# Binding an aromatic sheet with an acidic rim

The site on this DUF3828 domain-containing protein from Rhodobacterales posed a mixed chemical problem. Its strands and loops displayed phenylalanines beside a run of acidic residues, so a helical minibinder had to cover a greasy surface while accommodating charge at its edge.

Target: MKYSPIALSLFFWGSLGLGTANAQGVMFEYFATLSPRDTYSSEGVALNSVCAIVQQDRANVHRFGNPDGEEPDPFFTTSERRAMIQGKCDYDRTHHTVDRIRNRVIGFVFVRVYGSGGQVSRVEIQEAAG

Starting binder: DRSRREMLRRLKRLYLREYRRRGVTSPREERALEDKMREMIAVVAKAEGVPTDEFYREFKALLEEQ

Predicted starting complex, target first:
């Protein structure tokens, strides 16, 4: 009687259900203009992923004077919060999107941020080309 | 409804910012921006669960307000 079938079942079902944590609700959303400025870090290093570019865009809005006049968001106001973007972006990876941003082909995106309790679970990035 | 109108106002601000940033001075340039906005409207309409054509008509009406 050391192992309860109920405990094993709950663990099994719980693990499967937790694998879809991206089903959490939208915390907030914003429009962003992804520009060539956003393709370089604040130290001038080229950024090679859309997720890094989205993080830099929020830094440019919140810390560096919002030079593109973009819509602010209520959450990415500190570097610690902006770092939560890393590794959580959901976007179409089938094109050379970084090059398209550098060449001004992508003008703006709709960003939806999922999560709860001050934690980000997914950053959904939707470009205007369907 | 209030959230739909707020989203349309945000889309109008996005359009006007892009209009200025691109330096639109010709009907061709204006049409290109409007086509891009129609695509963004479709993205937002899907996300909000509203009919795309209806949402776009409301956006166009809002742009014509002075």
């Amino acid at each position: 009687m050391k192992y309860s079938p109920i405990a094993l079942s709950l663990f099994f079902w719980g693990s499967l259900g937790l694998g879809t944590a991206n089903a959490q609700g939208v915390m907030f959303e914003y429009f962003a203009t992804l520009s060539p400025r956003d393709t370089y870090s604040s130290e001038g290093v080229a950024l090679n992923s859309v997720c890094a570019i989205v993080q830099q865009d929020r830094a440019n809005v919140h810390r560096f004077g919002n030079p593109d006049g973009e819509e602010p968001d209520p959450f990415f106001t500190t570097s610690e919060r902006r770092a939560m973007i890393q590794g959580k972006c959901d976007y179409d990876r089938t094109h050379h999107t970084v090059d398209r941003i550098r060449n001004r082909v992508i003008g703006f995106v709709f960003v939806r941020v999922y999560g709860s309790g001050g934690q980000v679970s997914r950053v959904e990035i939707q470009e205007a080309a369907g | 409804d209030r959230s739909r109108r707020e989203m349309l106002r945000r889309l109008k601000r996005l359009y006007l910012r892009e209009y200025r940033r691109r330096g639109v001075t010709s009907p061709r340039e204006e049409r290109a921006l409007e086509d891009k906005m129609r695509e963004m409207i479709a993205v937002v309409a899907k996300a909000e669960g509203v009919p795309t054509d209806e949402f776009y008509r409301e956006f166009k009406a809002l742009l014509e307000e002075q």

All structures and outcomes here were computational predictions, not laboratory measurements. Each mutant was built on and compared with the baseline, the best design up to that point. Mutations always refer to the binder.

## 1. R10Y + E39K

R10, on helix 1, formed salt bridges with target E29 and E71, hydrogen-bonded to the E29 backbone and touched F31. E39, on helix 2, lay against target A128. Predicted affinity decreased sharply, and no reliable pose emerged. Tyrosine could not replace those salt bridges, a plausible cause, though E39K might have contributed.

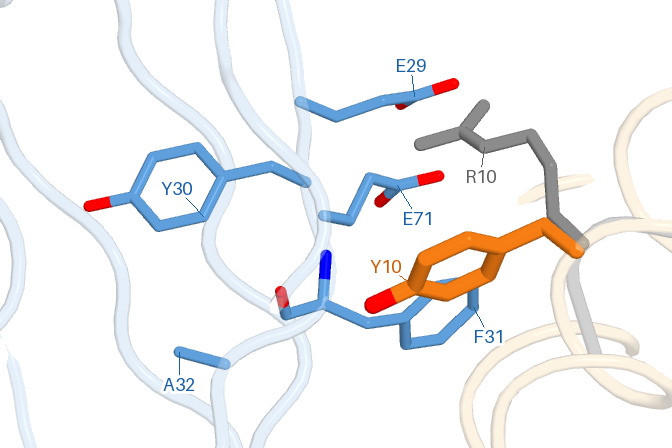
R10Y on the baseline pose near target E29 and E71, with the old side chain gray, the new one orange and the target blue. The close-ups each come from a single predicted structure, whose polar contacts are dashed; some don't hold up in repeat predictions, and the text doesn't count them.

## 2. R10Y + M40L

The same mutation of the salt-bridging R10 was paired with one at M40, which reached from helix 2 to target F31, F108, V109, F110 and A128. The modelled interface deteriorated severely, leaving the binder's placement uncertain. Suspicion fell on the shared loss of arginine.

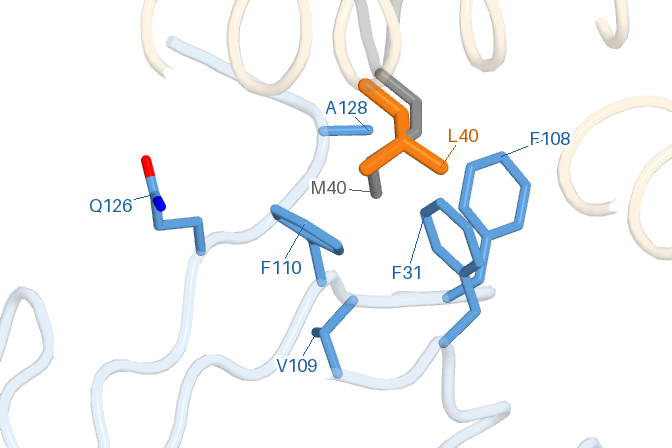
M40L on the baseline pose near target F31, F108 and F110.

## 3. V44I + A47R

On helix 2, V44 rested on target F31 and F110, and A47 on target R112. Predicted affinity decreased steeply, with no dependable binding mode. Arginine might have repelled R112, or isoleucine crowded the rings.

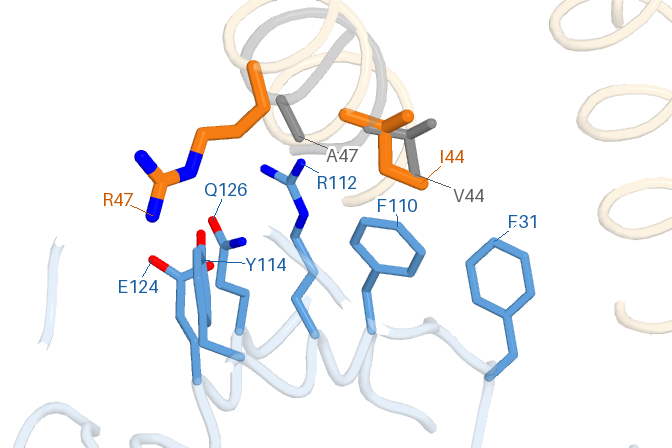
V44I + A47R on the baseline pose near target F31, F110 and R112.

## 4. R17K + E39M

R17, on helix 1, lay along target G69 and E70, hydrogen-bonding to the G69 backbone; E39 touched target A128. The modelled interface deteriorated greatly and no trustworthy pose remained. The old contacts did not explain so large a loss.

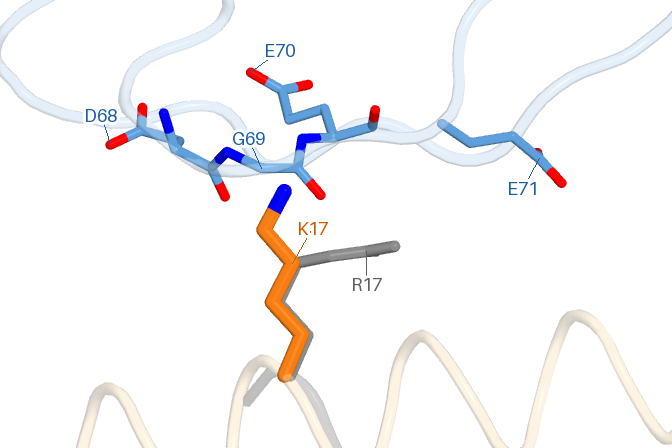
R17K on the baseline pose near target G69 and E70.

## 5. L14F + M40L

L14, on helix 1, shared target F31 and F108 with M40, which also reached V109, F110 and A128. Predicted affinity increased, and both mutations entered the baseline.

F14 retained both aromatic partners, while L40 touched just F31, F108 and A128. Binder L33 gained contact with target F108, and binder A47 with F110. A ring and a compact leucine perhaps fitted the phenylalanines better, though neither was tested alone. M40L was evidently tolerable here, which further implicated R10Y in mutant 2.

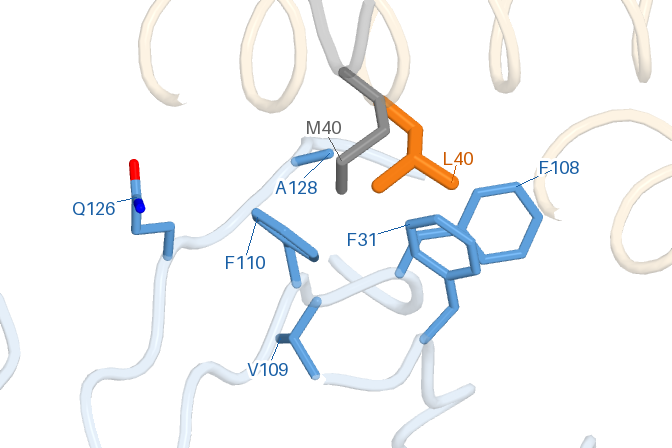
M40L near target F31, F108, F110 and A128.

## 6. E18Q + E39L

E18, on helix 1, hydrogen-bonded to target T33 and touched F108; E39 now bonded to the backbone of target A129. The modelled interface improved greatly, and this mutant became the baseline.

Q18 kept F108 and bonded to the backbone of target D68 and G69, while L39 rested on A128. Binder R17 and R21 gained backbone bonds to target E70 and P67, although binder E48 lost a salt bridge with R112. Removing two negative charges probably eased the approach to the acidic rim, but the credit could not be divided.

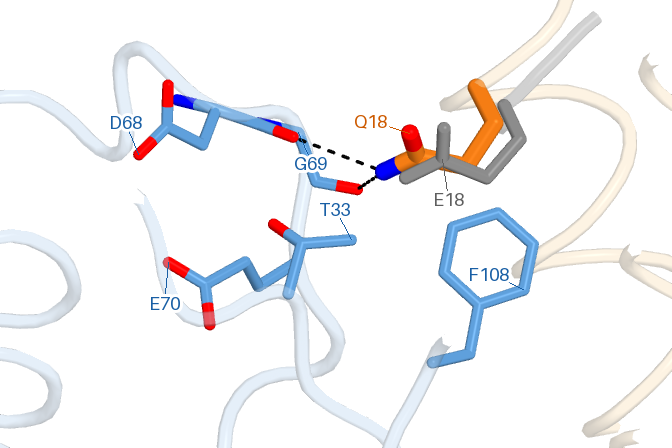
E18Q near target T33, D68 and G69.

## 7. K36R + L39V

K36, on helix 2, leaned on target F108, and L39 on A128. Predicted affinity decreased. R36 still met F108 and V39 touched both A128 and A129, so the contacts offered little explanation. Valine's weaker preference for helices was one possibility.

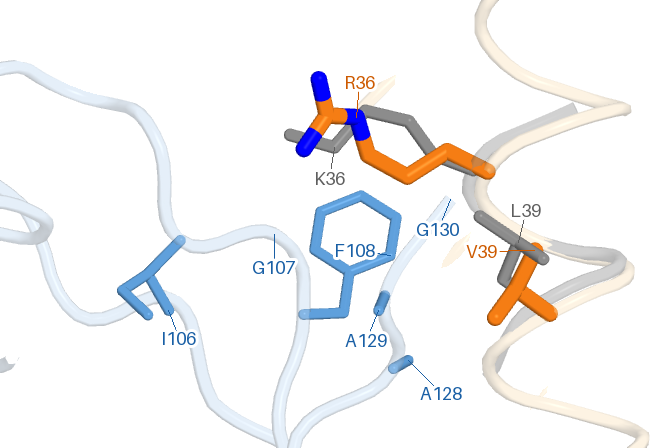
K36R + L39V near target F108, A128 and A129.

## 8. R10Q + F14K

R10 held the two target glutamates, and F14 now nestled among target F31, A32, T33, E70 and F108. The modelled interface deteriorated drastically, without a credible pose. Either losing the salt bridges or placing a charge among aromatic rings could have sufficed.

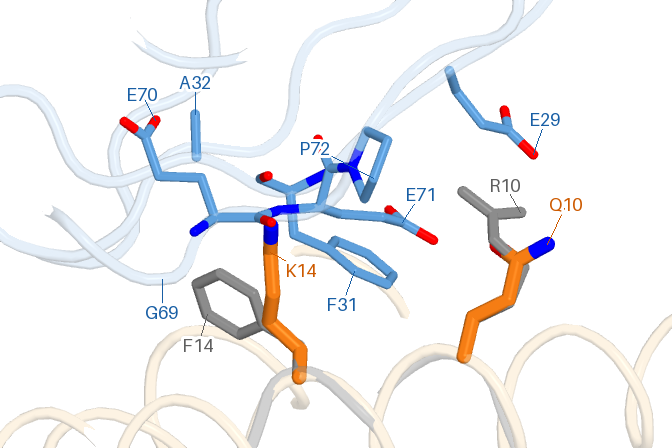
R10Q + F14K on the baseline pose near target E29, F31 and E71.

## 9. F14Y + Q18K

F14 sat between target F31 and F108, and Q18 bonded to the D68 and G69 backbone. Predicted affinity decreased substantially.

Y14 kept both rings and bonded to target T33, but K18 retained only the D68 bond, and binder R21 lost its hold on target P67 and D68. The added hydroxyl or the longer lysine probably disturbed the fit against this loop.

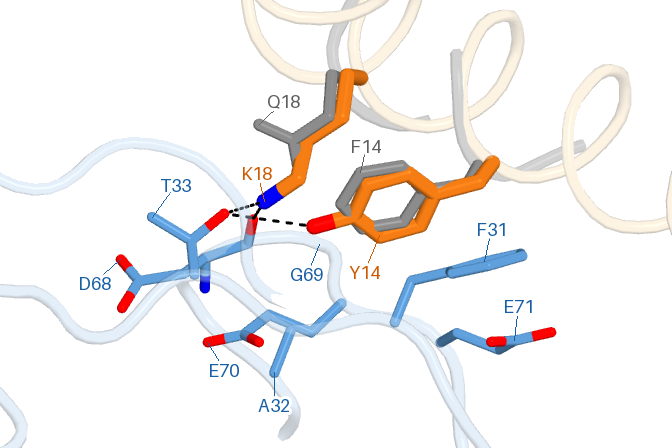
F14Y + Q18K near target F31, T33, D68 and G69.

## 10. R17N + E29Q

R17 touched target G69 and bonded to the E70 backbone; the binder's own E29, on helix 2, had no lasting target contact. Predicted affinity was essentially unchanged, and the baseline stayed. N17 kept G69 without the hydrogen bond, suggesting that arginine was dispensable here.

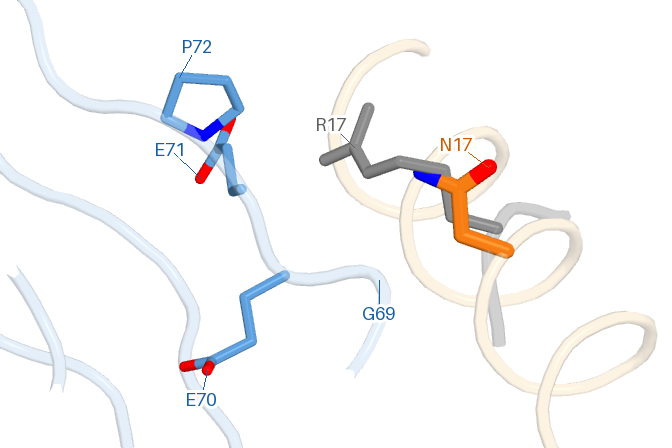
R17N near target G69 and E70.

## 11. R10N + R21A

R10 paired with target E29 and E71. Farther along helix 1, R21 formed a salt bridge with target D68 and bonded to the P67 backbone, though it lay near the like-charged R37. The modelled interface deteriorated markedly.

The binder adopted a different pose, with N10 bonded to the backbone of target A129 and A21 making no persistent contact. The arginines had probably helped orient the helix along the acidic rim.

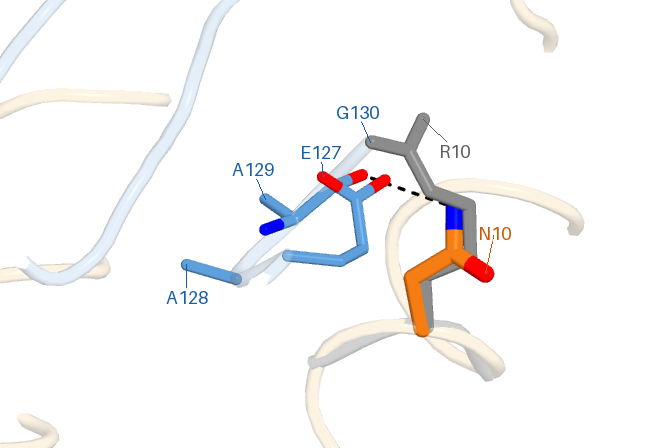
R10N near target A128 and A129, with the old binder overlaid on the new pose.

## 12. R17Y + A47Y

R17 lay along target G69 and E70, and A47 against F110. Predicted affinity decreased. Y17 only grazed the loop, whereas Y47 met target F110, R112 and Q126 and bonded to E124. Since R17 had seemed replaceable, bulk at either position was a likelier cause than the missing arginine.

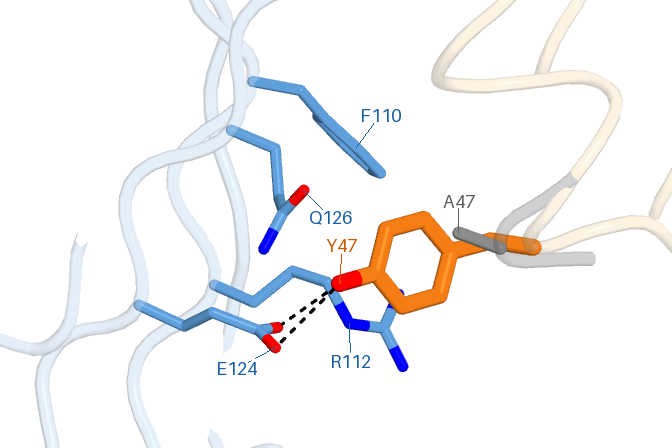
A47Y near target F110, R112, E124 and Q126.

## 13. F14D + V43M

F14 covered target F31 and F108, while V43, on helix 2, touched target F110, Q126 and A128. The modelled interface deteriorated heavily and yielded no convincing pose. Aspartate removed a ring and brought negative charge near target E70, probably a double penalty; methionine's part was unresolved.

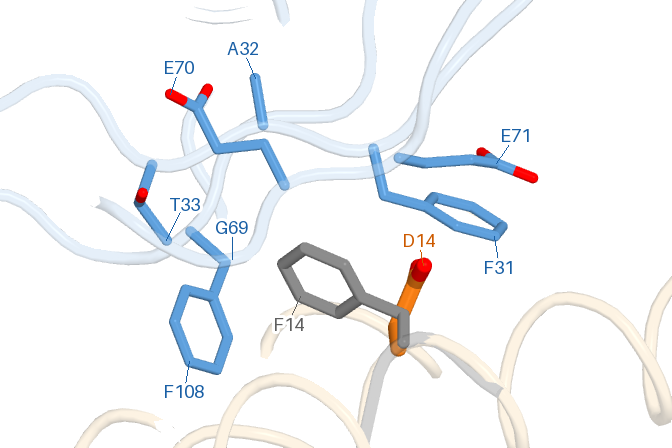
F14D on the baseline pose near target F31, E70 and F108.

## 14. Q18T + V43N

Q18 bridged to the backbone of target D68 and G69, and V43 packed against F110. Predicted affinity decreased dramatically, and the pose became uncertain. Threonine was probably too short to reach the loop, and asparagine too polar for the ring.

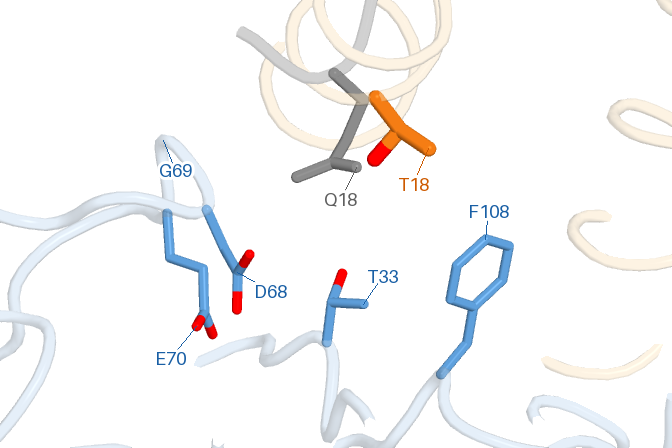
Q18T on the baseline pose near target D68, G69 and F108.

## 15. F14W + L39V

F14 fitted between the target's phenylalanines and its acidic loop, while L39 touched target A128. The modelled interface deteriorated by a wide margin.

W14 still met F31, A32 and F108, and V39 met A128 and A129, but binder R17 and Q18 lost their backbone bonds to the loop. The larger ring might have wedged the helix away, although L39V had also appeared in the weaker mutant 7.

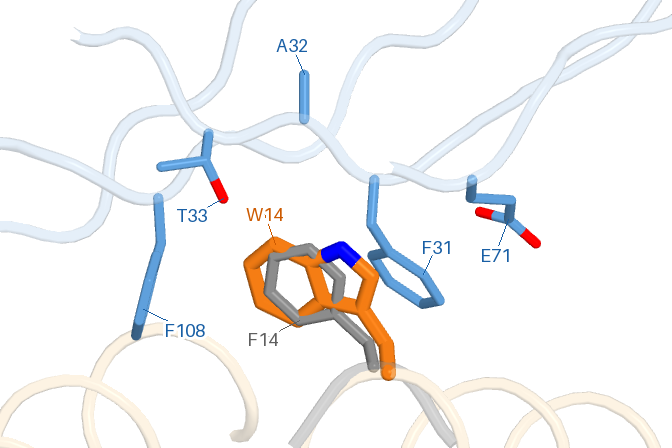
F14W near target F31 and F108, with the old binder overlaid on the new pose.

## 16. R21K + L39A

R21 engaged target P67 and D68, and L39 rested on A128. Predicted affinity held about level, so neither mutation was kept. K21 touched P67 and G69 without the salt bridge, and A39 still reached A128. Neither that bridge nor leucine's bulk appeared essential.

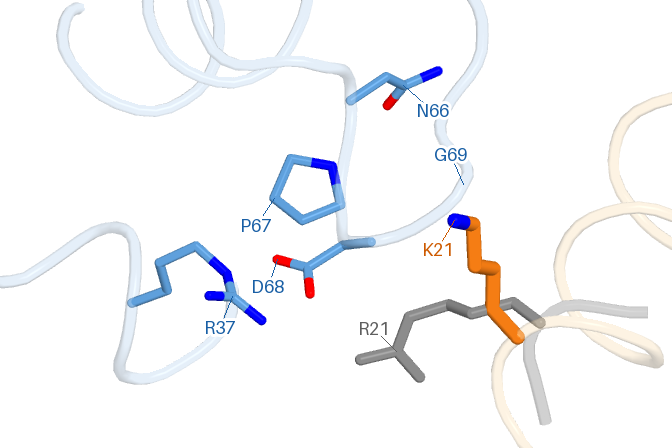
R21K near target P67, D68 and G69.

## 17. L33D + L40F

On helix 2, L33 touched target F108, and L40 both F31 and F108. Predicted affinity decreased considerably.

D33 made no stable contact. F40 additionally reached target V109 and F110, but binder L39 lost A128. Stripping nonpolar cover from F108, or overfilling the centre, could have outweighed the added packing.

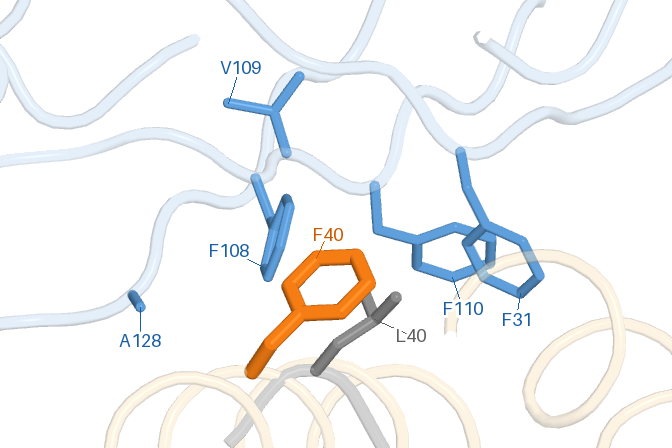
L40F near target F31, F108, V109 and F110.

## The resulting design

Mutant 6 was the best overall, carrying L14F + E18Q + E39L + M40L. Its interface was modelled with confidence, and its predicted affinity was far above that of the starting binder.

Final binder: DRSRREMLRRLKRFYLRQYRRRGVTSPREERALEDKMRLLIAVVAKAEGVPTDEFYREFKALLEEQ

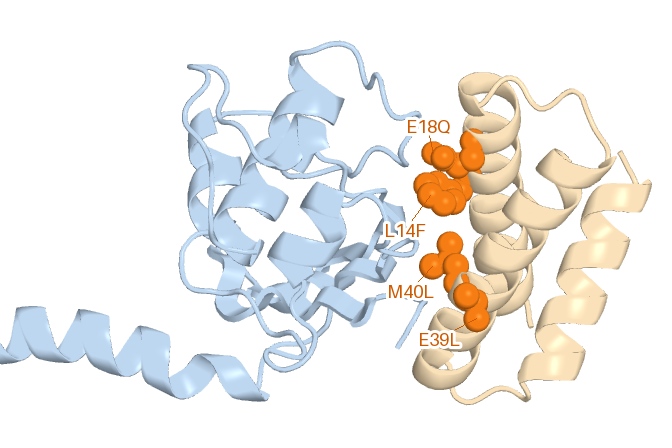
The final complex, with the target pale blue, the binder pale orange and mutated side chains as orange spheres.

## What the predictions favored

The predictions favored close nonpolar cover for target F31, F108 and F110. Binder F14 and L40 formed the centre, surrounded by M7, L11, L33, M37, V43, V44 and A47. Every mutant that replaced F14, whether with a charge or a larger ring, fared much worse, as did those enlarging L40, V43 or V44. Those enlarging A47 also lost ground.

At the acidic rim, the preferred arrangement was arginine at binder position 10, facing target E29 and E71, and neutral glutamine at 18, reaching the D68 and G69 backbone. Binder positions 17, 21 and 39 were more forgiving, accepting asparagine, lysine and alanine respectively, although both mutants with V39 declined.

Because mutations came in pairs, these single-position preferences remained inferences. Taken together, they argued against removing R10, placing polar groups on the aromatic patch, or adding bulk merely to gain contacts.